# Side-chain changes in a minibinder modelled against the endodeoxyribonuclease RusA

The target was the endodeoxyribonuclease RusA from Collinsella, or possibly one domain of it: MARRELIDRLEFFIPTNRVAKNGRKQGMDGLNEIVRQSRGNVHLANKRKYENERHVAKYALEAMKEAGWVADERLCFVELTFIEPDKRRDDDNVFAGAKYILDALCRPHPRGGRIIHSNGVGAFFDDDPFHVALHCKRGEPDKQNPGVRVRITRMVEDGS

The starting design was a 75-residue minibinder: MNNYKVIFYAYNKKKGKKKKSSVTIEASSSSMSSILSFALLEFYDEILKAFKDDDDDDDDDDFDFSFEIFKDDDN

Modelled complex:
Amino acid sequence: MARRELIDRLEFFIPTNRVAKNGRKQGMDGLNEIVRQSRGNVHLANKRKYENERHVAKYALEAMKEAGWVADERLCFVELTFIEPDKRRDDDNVFAGAKYILDALCRPHPRGGRIIHSNGVGAFFDDDPFHVALHCKRGEPDKQNPGVRVRITRMVEDGS
Amino acid sequence: MNNYKVIFYAYNKKKGKKKKSSVTIEASSSSMSSILSFALLEFYDEILKAFKDDDDDDDDDDFDFSFEIFKDDDN
């Protein structure tokens, strides 16, 4: 019996793109940062959203290329582990960042006459519950390397 | 209409306490990002408060909160 192994896991770390003026590394944008961006200027809000998505995409693309990862219609289990510099930010603030991370990982696709997730790298097929099961958690704080660890797994098709 | 199951976990390492709570969200929306945003907005504060009410420490920074969201396979 020949056993055929498919690539069934994509894992990478996204280091934070946010550094305070004093050089201290911050966690990636959470809810408070997202809300602040949208308060007075839609162009600034769009710019910050785009920055976050492009930042995620950079590390995702590198990992996908290295692993030979290509999205397909299989359900992906997406685990996001948020590594904060400390425990000061509330969990709902931190986990809100999952939104732009998922948007950056999703395949661009048509919806309502537009292409949604146009900046998405296509690590998974769609962001609906038929293609994504989401798990969000925090890891041990790390002042030196805050960021988000991404693990995407999908069922091996052997012996279905 | 789809049913989305959200399972919240809270673990206090110092006290050895575990809490698990689940809700089902009915929605015609298929976006995981939308379900995520709704789940955090509607349930996080209530679940966190319930867990903290079981703990007599003034400020429990040792809580490990996490959650899962997936399509509920009924039938």

Nothing described here was measured; every structure and every effect on binding was a computed prediction.

The site comprised a helical stretch of the target bearing Asp91, Asp92, Phe95, Ala98 and Lys99, a loop running from Asp127 to Phe130, and the strand that follows it. The binder's first helix lay across this surface, with Met32 among the target's Leu102, Pro129, Val132 and Leu134, Leu36 against Ala98, Lys99 and Leu134, and Leu40 against Phe95. The binder's third strand paired with the target's strand through backbone hydrogen bonds, from Phe67 to Cys136 and from Ile69 to Leu134. Each trial was made on, and compared with, the best design so far, called the working design.

## 1. Asp64Ser

Asp64Ser, in the binder's third strand, was predicted to bind worse than the starting design. Neither the aspartate nor the serine kept a steady contact with the target, so the contacts did not explain the loss. Asp64 was retained.

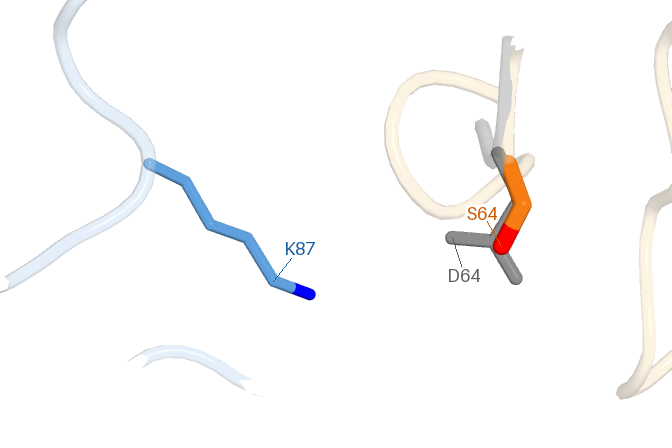
Asp64Ser near the target's Lys87, with the old side chain in gray, the new one in orange and target residues in blue. In every panel, a dashed line is a polar contact in that particular model; the discussion ignores those that don't recur across predictions.

## 2. Phe65Tyr

Predicted binding was reduced by Phe65Tyr, at the next position along the strand. The binder's phenylalanine had rested against the target's Asp91, and the tyrosine did the same. The added hydroxyl gained no evident hydrogen bond, and may have been shielded from water without compensation. Phe65 stayed.

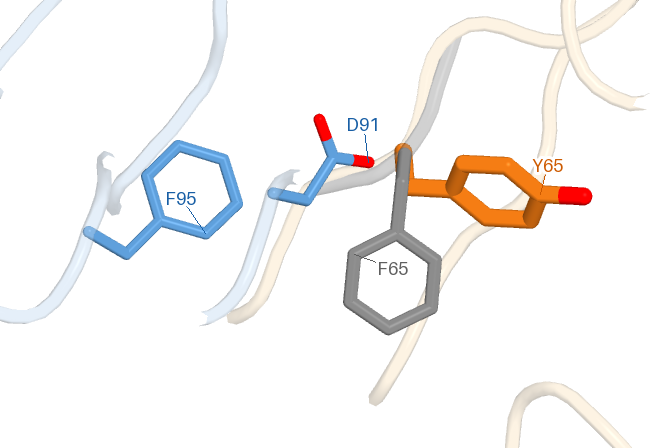
Phe65Tyr with the target's Asp91 and Phe95.

## 3. Ser37Val

Ser37Val, in the binder's first helix, came out far behind in the prediction. The serine had only grazed the target's Lys99, and with valine the complex could not be modelled reliably. Valine is bulkier and branches close to the backbone, which suits helices poorly, so it may have disturbed the helix or its seating. The mutation was discarded.

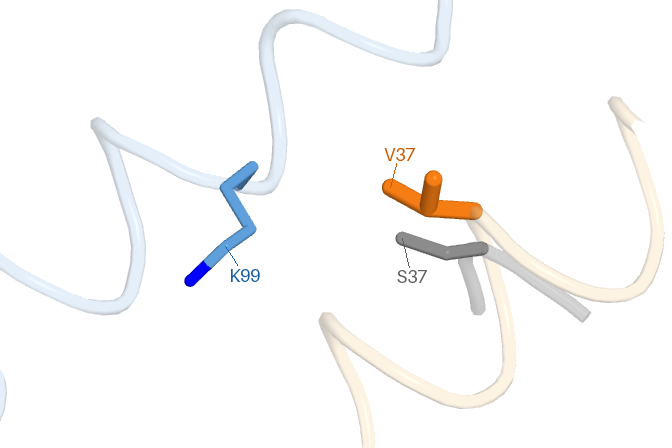
Ser37Val beside the target's Lys99.

## 4. Leu40Val/Phe65Asn

The pair Leu40Val/Phe65Asn was predicted to bind much worse and gave no dependable binding arrangement. Leu40, in the binder's first helix, had lain against the target's Phe95, and Phe65, in its third strand, against Asp91. Valine shortened the first side chain, while asparagine replaced a broad ring with a small amide. Both removed nonpolar surface, but their effects could not be separated, and neither was kept.

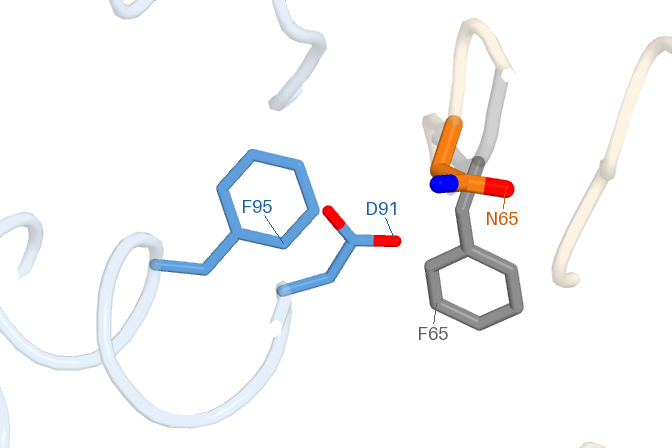
Phe65Asn, with the variant laid onto the working design's pose, beside the target's Asp91 and Phe95.

## 5. Tyr44Lys

With Tyr44Lys, in the binder's first helix, predicted binding was improved. The tyrosine had leaned on the target's Asp91 and Asp92. The lysine remained against Asp92 and formed a salt bridge with Asp90. A flexible, positively charged side chain plausibly suited this run of aspartates better than a neutral ring, particularly as the binder's own Asp45 had started out close to the like-charged Asp92.

Elsewhere, the binder's Asn2 came into contact with the target's Phe130, and its Leu36 lost touch with Leu134. This variant became the working design.

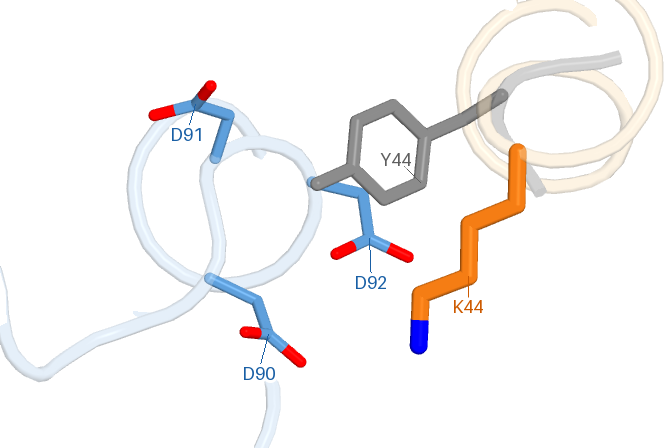
Tyr44Lys with the target's Asp90, Asp91 and Asp92.

## 6. Ser31Arg

Ser31Arg, in the loop before the binder's first helix, came out behind in the prediction. The serine had only brushed the target's Asp127 and Asp128. The arginine lay against Asp127, formed a salt bridge with it and hydrogen-bonded to His117, but it also came close to the target's positively charged Arg111. Meanwhile the binder's Leu36 lost its contact with Lys99.

Charge repulsion may have outweighed the new polar bonds, a reminder that a salt bridge has to be judged together with its surroundings. Ser31 was retained.

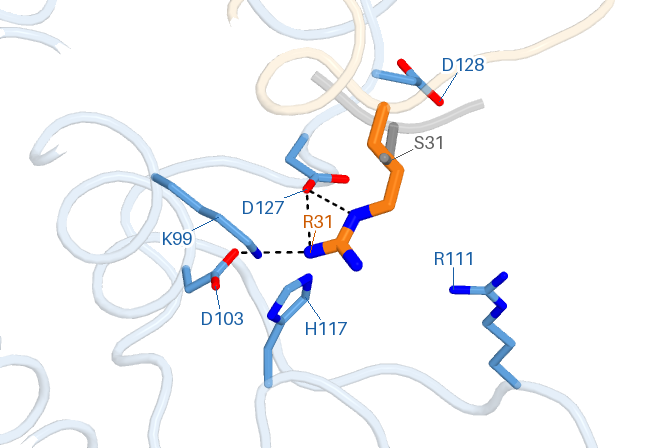
Ser31Arg with the target's Lys99, Asp103, Arg111, His117, Asp127 and Asp128.

## 7. Phe67Asn

A large reduction in predicted binding followed Phe67Asn, in the binder's third strand. The phenylalanine had fitted against the target's Phe95 and Cys136 while its backbone hydrogen-bonded to Cys136. With asparagine, the binder could not be placed on the target with confidence. Asparagine offers the same backbone groups, so the likely cause lay in the side chain: a small polar amide could not replace an aromatic ring against this nonpolar patch, and is also less suited to a strand. Phe67 stayed.

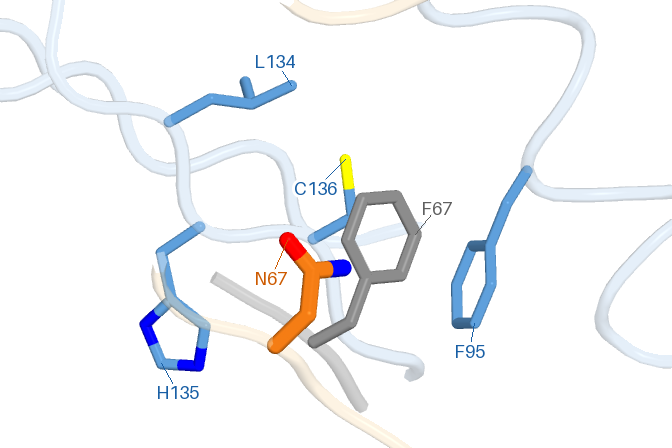
Phe67Asn, with the variant laid onto the working design's pose, beside the target's Phe95, Leu134, His135 and Cys136.

## 8. Phe63Tyr

Phe63Tyr, in the loop before the binder's third strand, was predicted to bind better. Neither ring held a steady contact with the target, and the only change elsewhere was that the binder's Asn2 parted from the target's Phe130. The contacts therefore offered no explanation, although a more polar ring might have suited the binder's own surface. The mutation joined Tyr44Lys in the working design.

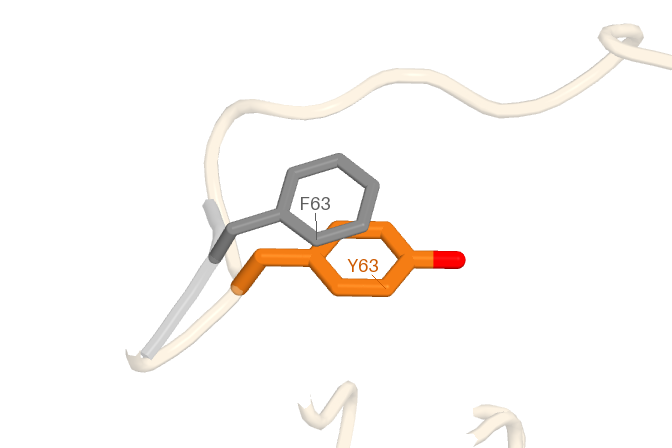
Phe63Tyr, with no target residue close enough to be drawn.

## 9. Ala27Tyr

Ala27Tyr, in the binder's second strand, fell far behind the working design in the prediction. Neither residue made a lasting contact with the target. A large ring in place of a methyl group may have crowded the binder's own fold, but the interface contacts gave no evidence either way. Ala27 was kept.

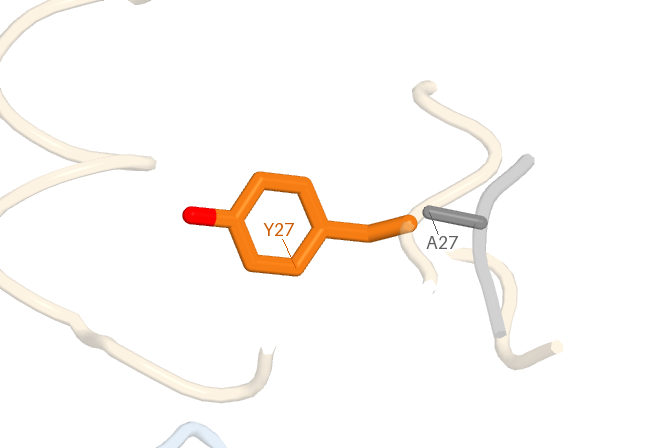
Ala27Tyr, with no target residue close enough to be drawn.

## 10. Met32Val/Lys71Arg

Predicted binding was greatly reduced by Met32Val/Lys71Arg. In the working design Met32, at the start of the binder's first helix, touched the target's Asp127, Asp128, Pro129, Val132 and Leu134, and made a backbone hydrogen bond to Asp127. Valine preserved that bond and most of the contacts, but no longer lay snugly against Asp127. In the third strand, Arg71 met the target's Pro129 and Phe130 just as the lysine had.

Further along the helix, the binder's Phe43 lost the contacts it had by then made with the target's Asp91, Asp92 and Phe95, while its Phe70 gained one with Ala133. This suggested that the helix had shifted, though neither mutation could be singled out as the cause. Both were discarded.

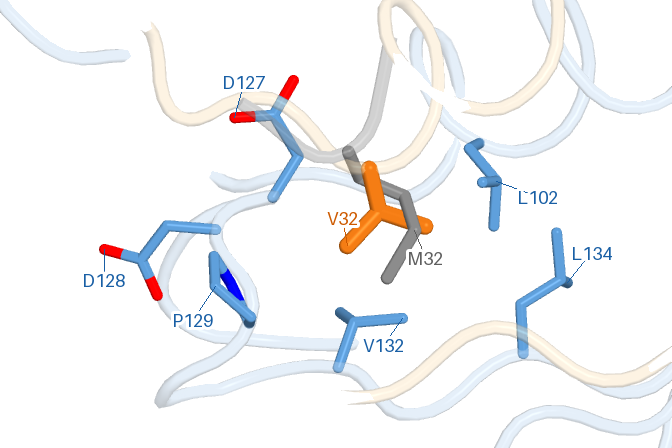
Met32Val with the target's Leu102, Asp127, Asp128, Pro129, Val132 and Leu134.

## 11. Met32Ile

Met32Ile, made alone, was predicted to bind much worse. The isoleucine kept the backbone hydrogen bond to the target's Asp127 but lost the contact with Asp128. The binder's Ile35 also came away from the target's Pro129, and its Phe70 again reached Ala133.

Isoleucine and valine both branch next to the backbone, whereas methionine is long, unbranched and flexible. Together with the previous trial, this suggested that the pocket needed methionine's shape as well as its nonpolar character. Met32 was retained.

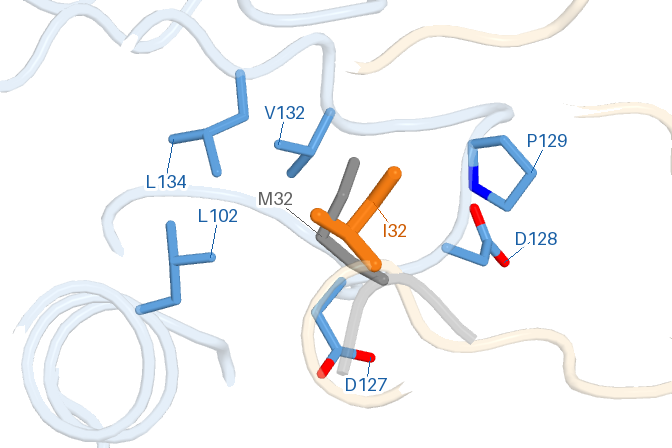
Met32Ile with the target's Leu102, Asp127, Asp128, Pro129, Val132 and Leu134.

## 12. Phe43Ile/Lys71Glu

Phe43Ile/Lys71Glu came out far behind, and the prediction settled on no trustworthy complex. Phe43, in the binder's first helix, had spanned the target's Asp91, Asp92 and Phe95, an area that isoleucine would be less able to cover. Lys71, in the third strand, had lain along Pro129 and Phe130, and glutamate brought a shorter, negative side chain to a target loop already carrying Asp127 and Asp128. Either change could have been responsible, and neither was carried forward.

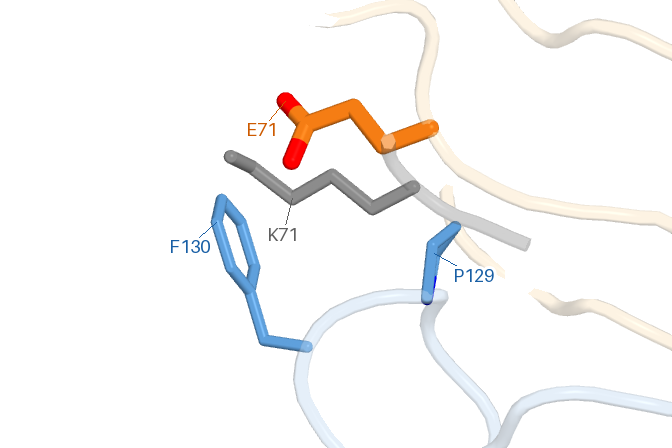
Lys71Glu with the target's Pro129 and Phe130.

## 13. Lys18Glu/Ser30Ala

The combination Lys18Glu/Ser30Ala came out ahead in the prediction. Position 18, in the binder's second strand, had no steady target contact with either side chain. Position 30, in the loop before the first helix, skimmed the target's Asp128 and Pro129 both as serine and as alanine. Elsewhere, the binder's Asn2 regained the target's Phe130, and its Lys44 settled against Asp90 in addition to forming the salt bridge.

Glutamate may have eased repulsion within a lysine-rich stretch of the binder, or alanine may have seated the helix more favorably, but the trial could not assign the gain to either. Both entered the working design.

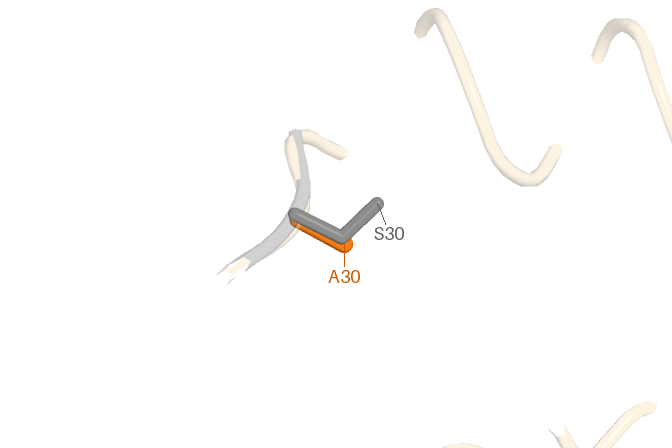
Ser30Ala, with no target residue close enough to be drawn.

## 14. Asn2Tyr/Ser31Arg

With Asn2Tyr/Ser31Arg, the binder was predicted to bind far worse. In its first strand, Tyr2 touched the target's Phe130, as the asparagine had. Ser31 had made only glancing contact with the target's Asp127 and Pro129, and the arginine again approached Arg111, this time without a salt bridge or hydrogen bond. The binder's neighboring Met32 lost contact with Asp128, Pro129 and Leu134, while its Phe70 gained Ala133.

The recurring charge clash was consistent with the earlier result for Ser31Arg alone, although a contribution from Asn2Tyr could not be excluded. The pair was discarded.

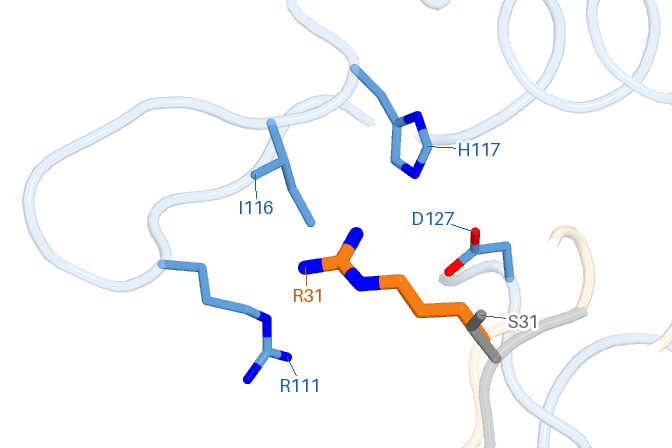
Ser31Arg with the target's Arg111, Ile116, His117 and Asp127.

## 15. Lys13Arg

Lys13Arg, in a binder loop, left predicted binding essentially unchanged. The lysine had no steady partner on the target, whereas the arginine formed a salt bridge with Glu140. Such a pair at the edge of an interface may add little, because water competes for both charges and a flexible side chain loses freedom on pairing. The working design kept Lys13.

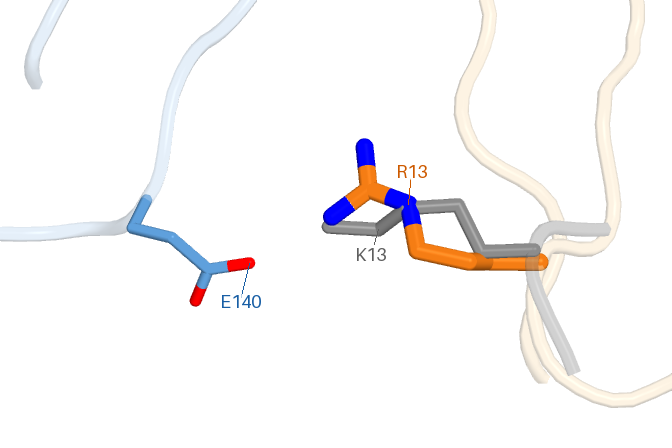
Lys13Arg with the target's Glu140.

## 16. Asp74Asn

Asp74Asn, in the binder's C-terminal tail, came out about level in the prediction. Neither residue engaged the target steadily, so the charge here appeared to matter little. The binder's Lys44 no longer lay as closely against the target's Asp90, without evident cost. The mutation was not adopted.

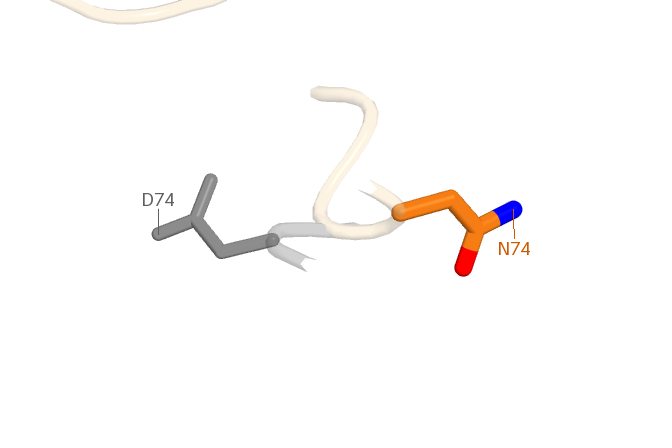
Asp74Asn, with no target residue close enough to be drawn.

## The resulting design and what the target favored

The best design overall came from trial 13 and carried Lys18Glu/Ser30Ala/Tyr44Lys/Phe63Tyr. It was predicted to bind far better than the starting design, with a confidently modelled interface.

Its sequence was: MNNYKVIFYAYNKKKGKEKKSSVTIEASSASMSSILSFALLEFKDEILKAFKDDDDDDDDDDYDFSFEIFKDDDN

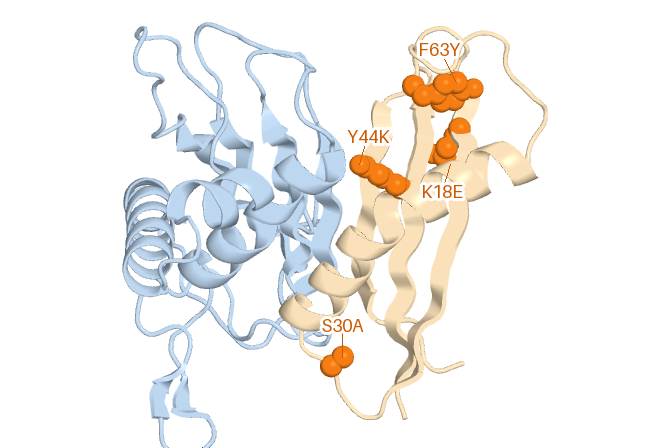
The whole final complex, with the target in pale blue, the binder in pale orange and the side chains that differ from the start as orange spheres.

The predictions favored a nonpolar center, supported by backbone pairing of the binder's Phe67 and Ile69 with the target's Cys136 and Leu134. They called for a long, unbranched side chain at binder position 32, in the pocket by the target's Pro129, Val132 and Leu134, and an aromatic ring at 67, against Phe95. Phenylalanine was preferred to tyrosine at 65. The binder's Leu36, Leu40, Phe43 and Lys71 also carried the interface, although none was tested alone.

At the rim, the predictions favored a positive side chain at binder position 44, facing the target's Asp90 and Asp92, and small residues at 31 and 37. They argued against arginine at 31, near the target's Arg111, against isoleucine at 32 or valine at 37, and against asparagine at 67. Positions without steady target contacts also counted: alanine was preferred to tyrosine at 27, tyrosine to phenylalanine at 63, and aspartate to serine at 64, for reasons the interface did not reveal.